User: An arginine on a loop near the C-terminus of my target, a bacterial DUF5666 domain-containing protein, is ringed by tyrosines and aspartates from an antibody Fv. What would improve this binder?
Target: MTAGVALLLGMFVTADAASVRVRCEKRADRSKISVDGNDLAAGSYTATATSGASSVTAAAKNAVGDEVEFDFDSNANDVAAGATSIPASFIQGNAVTGSIINASGQTVASSTVGCRVKN
Starting Fv: VH: QVQLQESGPGLVKPSQTLSLTCTVSAYSITSKYDYNWIRQHPGKGLEWIGYIYYDGDAYYNPSLKSRVTISRDTSKNQFSLKLSSVTAADTAVYYCARDYNNPVFDSWGQGTTLTVSS VL: DIQMTQSPSSLSASVGDRVTITCRASQNIIMFVAWYQQKPGKVPKPLIYSASQLQSGVPSRFSGSGSGTDFTLTISSLQPEDVATYFCHQTHGSHDTFGAGTKLELK

Structure prediction before any mutation:
Amino acid sequence: MTAGVALLLGMFVTADAASVRVRCEKRADRSKISVDGNDLAAGSYTATATSGASSVTAAAKNAVGDEVEFDFDSNANDVAAGATSIPASFIQGNAVTGSIINASGQTVASSTVGCRVKN
Amino acid sequence: QVQLQESGPGLVKPSQTLSLTCTVSAYSITSKYDYNWIRQHPGKGLEWIGYIYYDGDAYYNPSLKSRVTISRDTSKNQFSLKLSSVTAADTAVYYCARDYNNPVFDSWGQGTTLTVSS
Amino acid sequence: DIQMTQSPSSLSASVGDRVTITCRASQNIIMFVAWYQQKPGKVPKPLIYSASQLQSGVPSRFSGSGSGTDFTLTISSLQPEDVATYFCHQTHGSHDTFGAGTKLELK
Repeated sequence: MTAGVALLLGMFVTADAASVRVRCEKRADRSKISVDGNDLAAGSYTATATSGASSVTAAAKNAVGDEVEFDFDSNANDVAAGATSIPASFIQGNAVTGSIINASGQTVASSTVGCRVKN
Repeated sequence: QVQLQESGPGLVKPSQTLSLTCTVSAYSITSKYDYNWIRQHPGKGLEWIGYIYYDGDAYYNPSLKSRVTISRDTSKNQFSLKLSSVTAADTAVYYCARDYNNPVFDSWGQGTTLTVSS
Repeated sequence: DIQMTQSPSSLSASVGDRVTITCRASQNIIMFVAWYQQKPGKVPKPLIYSASQLQSGVPSRFSGSGSGTDFTLTISSLQPEDVATYFCHQTHGSHDTFGAGTKLELK
């Protein structure tokens, strides 16, 4: 009998899907964005922040555990502390899209949020 | 997980200052969250009062800005509302609420009723 | 200042009905609308964020749609436990505002 079933029983280890939390704040003289990835496989990641026609990509860094955090700021002290520099006018229309991108250049999570306005 | 609980006097006389406190459990109020005060008038909708950012800066509804102060005590993990010169129009249920991924309040306190009565 | 005009102010429907509640913003708010359910004597509970995203733990019979100025909350098949007041909420403007609410009752 050659009705043998070629069984490839792959055992899949499933992880939770990657996610991102985005927060943003617009002031008259400052833009501030955080893009925090969670449930990530081990590896190197970067993030983009997009608002209107403006976009910026952070320098890549390795996840710590299953998380990575990216900060974007127009404040010089926060940039000196490790935030990616953006102009104070970066946030347009009080909306930001944040994306987490893996080493292969694939977007693994993305979210669009409204920004808090401080005057 | 996070829990918010309002506390306050329940009854306040006209022209006095209302003072409410929200106690936050399970998360530090200095972590990356914003803490809001919201009120609900009897038989009516919701009105946003203001928030305090995790860095300590506070922002207010323009209609209330001249009478309102939101502050925090990080050693007690609390934030507070003061509303001066109250009138009967300030009678409401007062809620504290948290957000992170604006625009949704994902955690609310149980609310505390404030009555302004002469 | 962004006004949210919610309609209807109240409605009655039968178990199994499709229910639609709308909010209109006084200016373009893109998709920055949340919807809340408030059952009698309870605190508001988030249902929908970003116009159409279902909050965790919310039954799939709830859905949101719309963009710009016109937004809709839909209950595909009304259940007895859905008796509540429903509020829309915008966070696009300089300060948050809510719709006046829709009181949903069973026939």

Expert: That arginine is R116. In the starting model, the heavy chain also meets the target's basic R21, R23 and K118, while the light chain covers target N94, A95 and T112 to G114. Numbering runs sequentially along each chain. All structures and binding effects here are computed, and none is measured in a laboratory. Each variant is compared with the parent, the best design up to that point.

User: Heavy-chain D34 forms a salt bridge with target R23. What does D34I do?

Expert: Predicted affinity falls, and the model finds no reliable binding pose. Isoleucine cannot pair with arginine, so this basic patch probably needs the acid. The starting design remains the parent.

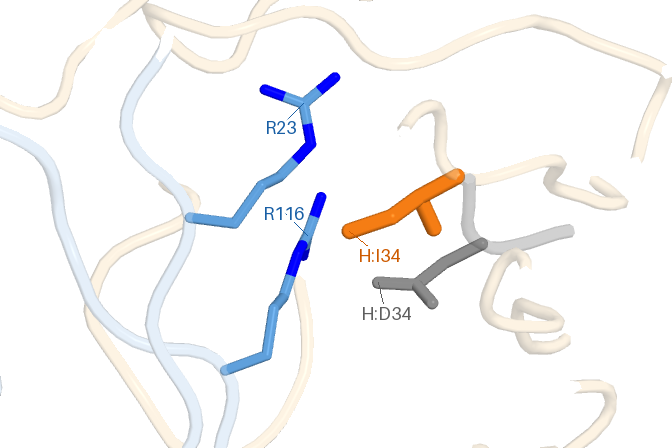
Heavy-chain D34I beside target R23 and R116, with the old side chain gray, the new one orange and target residues blue. In every panel, a dashed line is a polar contact in that particular model; only those that persist from model to model count as bonds in the text.

User: What about heavy-chain P103K/light-chain F32L? The proline has no stable contact, and the phenylalanine lies against target A95 and T112 to G114.

Expert: This variant outperforms the parent in silico by a large margin and replaces it. Heavy-chain K103 hydrogen-bonds to target S111 and rests against V113, which light-chain L32 also touches. Light-chain H92 gains a hydrogen bond to the backbone of target G93. Lysine's reach and leucine's smaller size may both suit this strand, but their contributions cannot be separated.

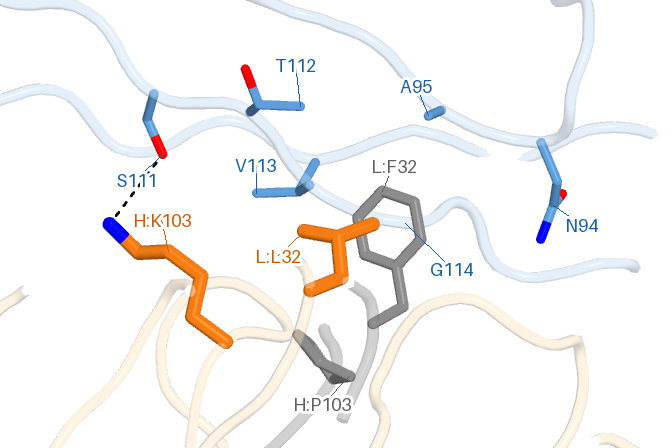
Light-chain F32L and heavy-chain P103K with target N94, A95 and S111 to G114.

User: Light-chain M31 leans on target T112. How does M31Y fare?

Expert: It is predicted to be neutral, so methionine stays. The tyrosine hydrogen-bonds to T112, and heavy-chain Y33 gains a hydrogen bond to target R21. Such bonds may merely replace ones made with water.

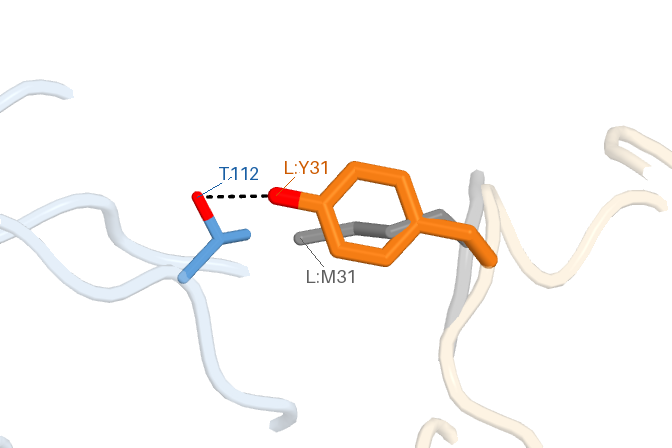
Light-chain M31Y next to target T112.

User: And heavy-chain D55A/light-chain I30F? In this parent the aspartate has no consistent partner, and the isoleucine only grazes target A95.

Expert: Predicted affinity falls sharply, with no trustworthy pose, and the pair is dropped. The sparse original contacts don't explain this. Lost charge near a basic surface or crowding by the ring could be responsible.

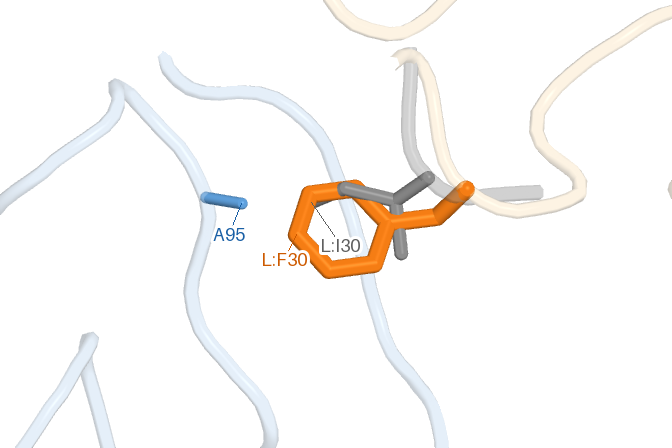
Light-chain I30F near target A95.

User: Light-chain L32 sits against target V113. What happens with L32Y?

Expert: It is predicted to be strongly deleterious, and the model cannot place the antibody with confidence. The starting design accommodated phenylalanine here, so the added hydroxyl, or a ring in the altered surroundings, may fit poorly. Leucine stays.

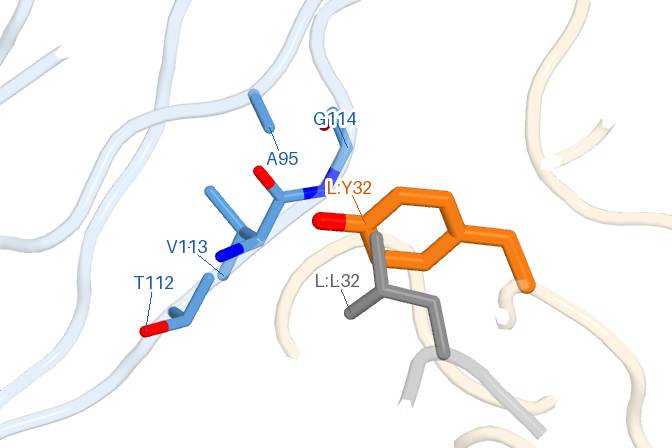
Light-chain L32Y facing target A95 and T112 to G114.

User: Neither heavy-chain Y100 nor light-chain S50 holds a steady contact in the parent. What comes of Y100K/S50G?

Expert: The variant underperforms badly in silico and is discarded. Neither new residue engages the target consistently, and heavy-chain N102 loses its hydrogen bond to the backbone of target G114. The effect may be indirect, through loop shape or a positive charge brought near the target's arginines.

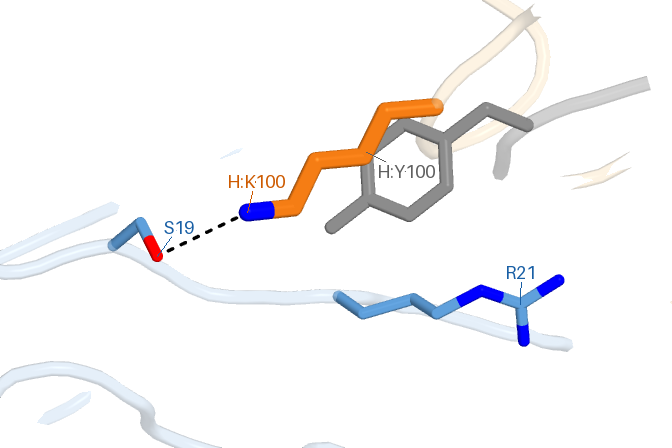
Heavy-chain Y100K near target S19 and R21.

User: How about light-chain L32H/G93T? The leucine contacts target V113, and the glycine brushes target N94 and C115.

Expert: Predicted affinity drops steeply, no dependable pose emerges, and the parent stands. Histidine puts a polar ring against a valine, while threonine adds bulk and restricts the backbone where glycine was. Either could be the cause.

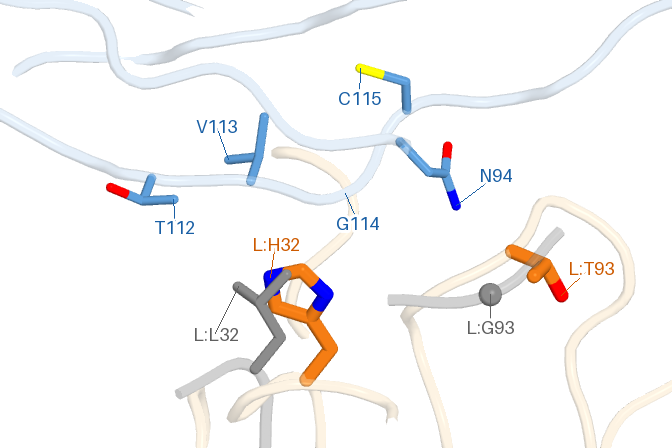
Light-chain L32H/G93T with target N94 and T112 to C115.

User: Heavy-chain N102 hydrogen-bonds to target R116 and the G114 backbone, and light-chain H92 to target G93 and N94. What does N102Y/H92T do?

Expert: The pair is predicted to be highly deleterious and is not kept. The tyrosine lies against target G114 and R116, while the threonine only skims G114 and C115. Both positions lose their hydrogen bonds, and the new packing apparently fails to compensate.

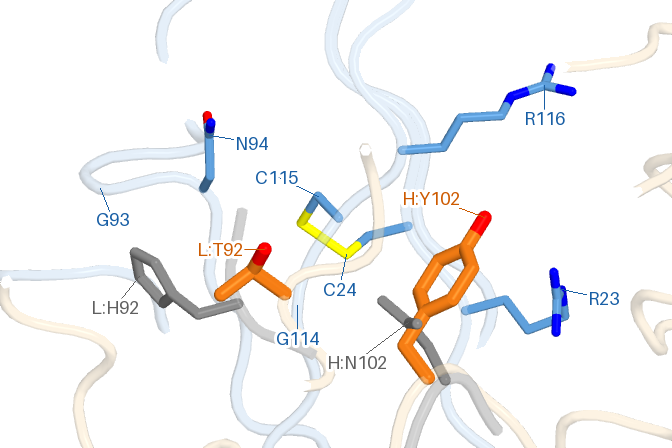
Heavy-chain N102Y and light-chain H92T amid target R23, C24, G93, N94 and G114 to R116.

User: What of heavy-chain Y59E/N102D? The tyrosine lightly touches target E25, V117 and K118, and the asparagine has those same hydrogen bonds.

Expert: This variant underperforms in silico, leaving the parent unchanged. E59 finds no lasting partner, and D102 rests on target V113 without the asparagine's bonds. Light-chain H92 also loses its backbone bond to target N94, while heavy-chain K32 and Y53 gain packing on target D36 and R116. Aspartate cannot donate a hydrogen bond to a backbone carbonyl, which may contribute.

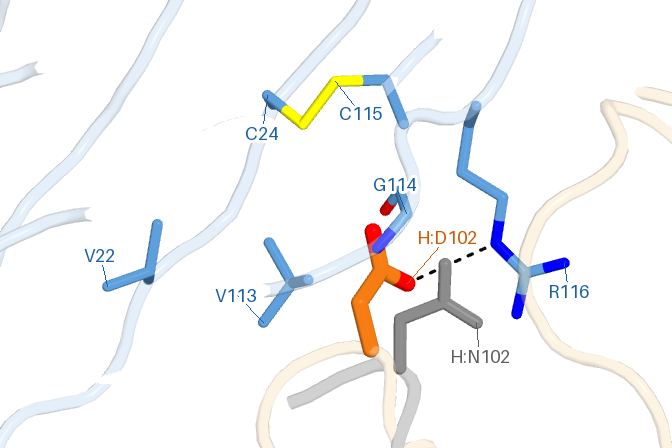
Heavy-chain N102D with target V22, C24 and V113 to R116.

User: And heavy-chain Y100F/light-chain T91N? The tyrosine has no persistent contact, and the threonine just reaches target G114.

Expert: Predicted affinity falls, so neither is carried forward. The phenylalanine also lacks a steady contact, and the asparagine just reaches G114 too. The contacts leave this result unexplained.

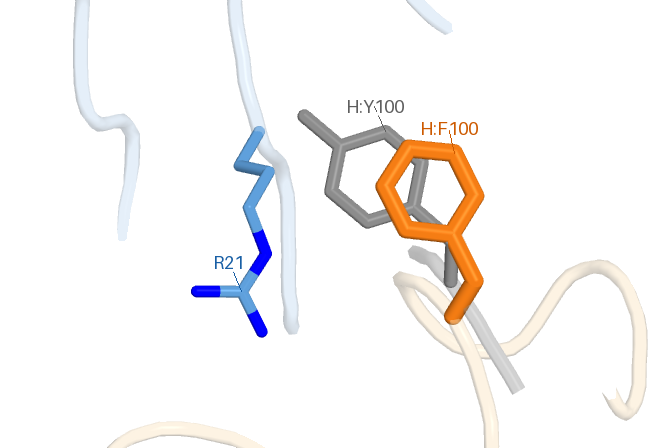
Heavy-chain Y100F near target R21.

User: Light-chain H92 bonds to the backbone of target G93 and, through its own backbone, to N94. What does H92N change?

Expert: The mutation is predicted to be neutral, and histidine stays. Asparagine keeps both bonds and adds one to the backbone of target N94. It seems to be an equivalent polar partner for this loop.

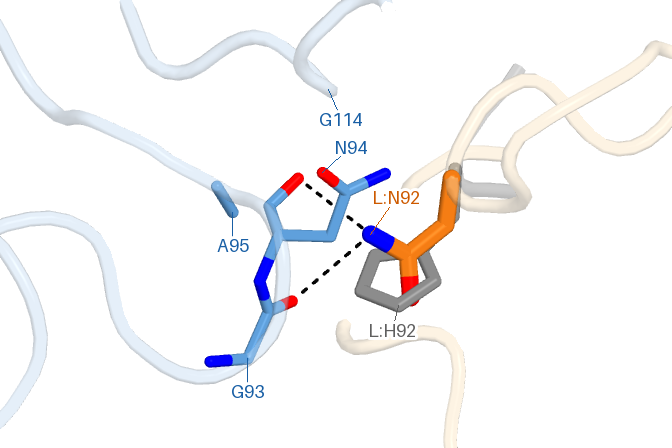
Light-chain H92N beside target G93 to A95 and G114.

User: Heavy-chain Y54 grazes target R23, and light-chain I30 grazes target A95. How does Y54F/I30L compare?

Expert: Predicted affinity holds about level, so the parent is retained. The phenylalanine settles against R23, the leucine still hardly meets A95, and heavy-chain Y53 gains contact with target R116. Both mutations are conservative, which probably explains the tolerance.

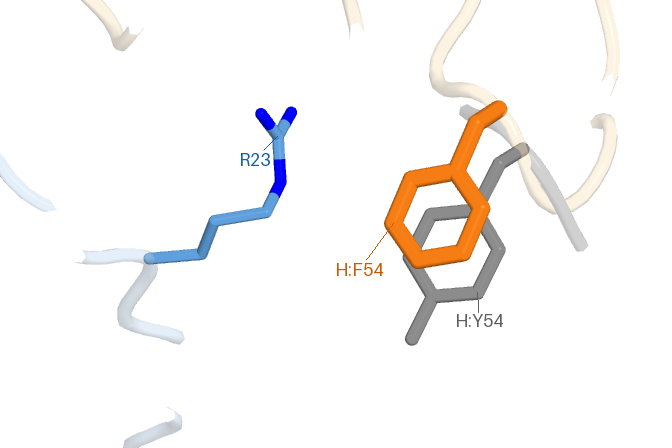
Heavy-chain Y54F next to target R23.

User: What about heavy-chain Y59D/light-chain H92L? The tyrosine skims target E25, V117 and K118, and the histidine bonds to target G93 and N94.

Expert: The pair is predicted to be beneficial and becomes the parent. Leucine gives up the G93 bond, keeps the backbone bond to N94, and nestles against N94 and A95. The aspartate has no stable contact. In the heavy chain, K32 and Y53 gain packing on target R23 and R116, though D55 comes near the like-charged target E25. Nonpolar packing by leucine is a plausible reason, but neither mutation is tested alone.

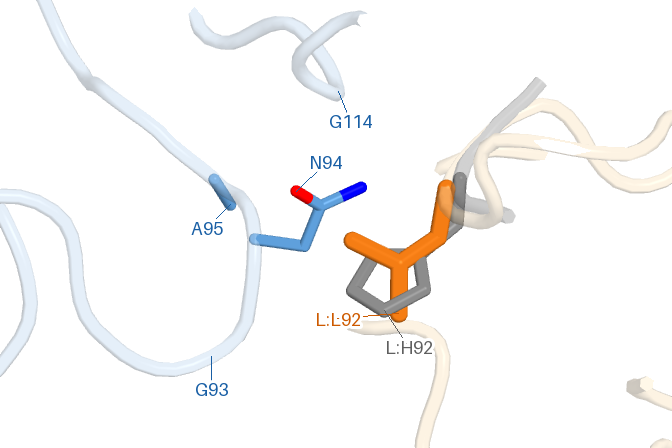
Light-chain H92L beside target G93 to A95 and G114.

User: In this parent, heavy-chain D34 pairs with target R116. What does D34E do?

Expert: Predicted affinity rises, making this the new parent. Glutamate forms salt bridges with both target R23 and R116, probably because its extra methylene extends its reach. The heavy chain also shifts: K32 pairs with target D36, A58 makes a backbone bond to target K118, and D57 nears target E25. The K32 and Y53 packing just gained disappears, as does a bridge from D55 to K118.

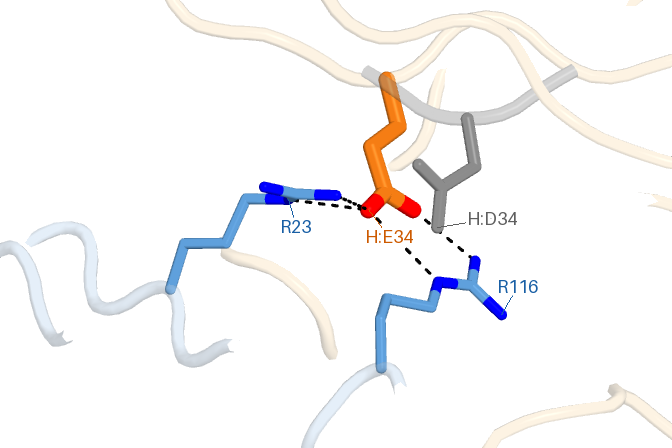
Heavy-chain D34E with target R23 and R116.

User: Heavy-chain N101 rests against target R21. What happens with N101Y?

Expert: It is predicted to be neutral and is not adopted. The ring spreads across target R21, V22 and R23, but covering more of this charged surface apparently brings no net gain.

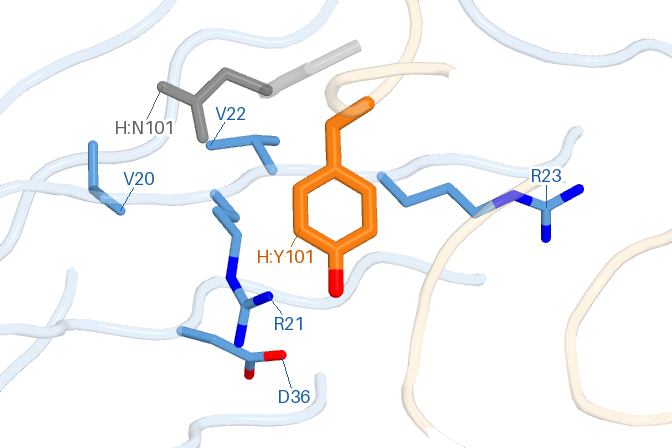
Heavy-chain N101Y along target V20 to R23, with D36 nearby.

User: And heavy-chain K32R/E34D? The lysine pairs with target D36 and E69 and makes a backbone bond to R21, while the glutamate bridges target R23 and R116.

Expert: The variant underperforms in silico and is set aside. R32 keeps the R21 and D36 interactions and touches R23, but loses E69. D34 reaches only R116. Heavy-chain D55 regains target K118, while heavy-chain A58 loses it and light-chain S94 loses its packing on R116. Shortening the acid probably hurts, given the D34E result, but the arginine's share is unknown.

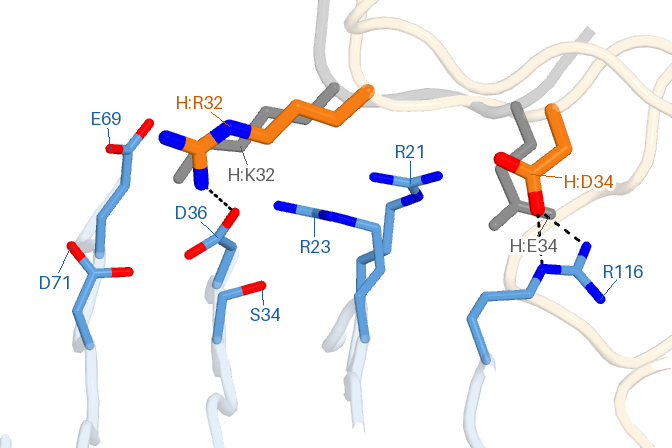
Heavy-chain K32R/E34D among target R21, R23, S34, D36, E69, D71 and R116.

User: Which design comes out best overall?

Expert: The one with heavy-chain D34E/Y59D/P103K and light-chain F32L/H92L. It far outperforms the start in silico, with a confidently modelled interface.
Final Fv: VH: QVQLQESGPGLVKPSQTLSLTCTVSAYSITSKYEYNWIRQHPGKGLEWIGYIYYDGDADYNPSLKSRVTISRDTSKNQFSLKLSSVTAADTAVYYCARDYNNKVFDSWGQGTTLTVSS VL: DIQMTQSPSSLSASVGDRVTITCRASQNIIMLVAWYQQKPGKVPKPLIYSASQLQSGVPSRFSGSGSGTDFTLTISSLQPEDVATYFCHQTLGSHDTFGAGTKLELK

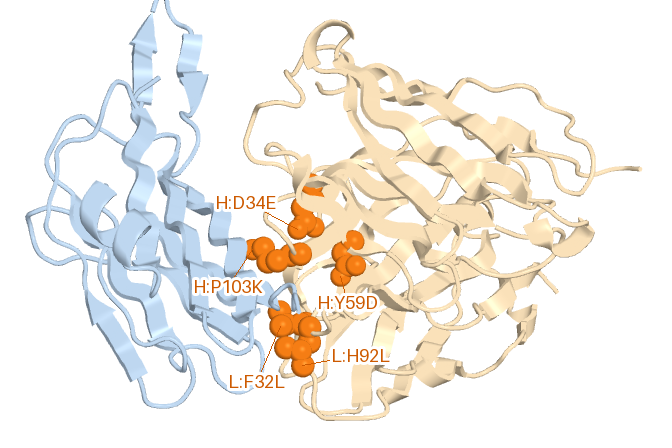
The final complex, with the target pale blue, the binder pale orange and side chains that differ from the start as orange spheres.

User: So what does this target want from a binder?

Expert: The predictions favor acids placed to reach its basic residues. Heavy-chain E34 spans target R23 and R116, heavy-chain D57 pairs with R23 and K118, and light-chain D96 pairs with R116. Heavy-chain Y33, Y51 and Y53 lie against the arginines, while heavy-chain K32 complements target D36 and E69.

Around target V113 and A95, the best model uses leucines at light-chain 32 and 92, plus a lysine at heavy-chain 103 that reaches target S111, although each arrived with another mutation.

The predictions argue against isoleucine at heavy-chain 34 and tyrosine at light-chain 32. Paired mutations also suggest caution with histidine at light-chain 32, and with replacing heavy-chain Y100 or N102 or light-chain G93. Extra hydrogen bonds or broader contact alone do not reliably raise predicted affinity, so the better guide is matching each side chain's charge and length to its partner.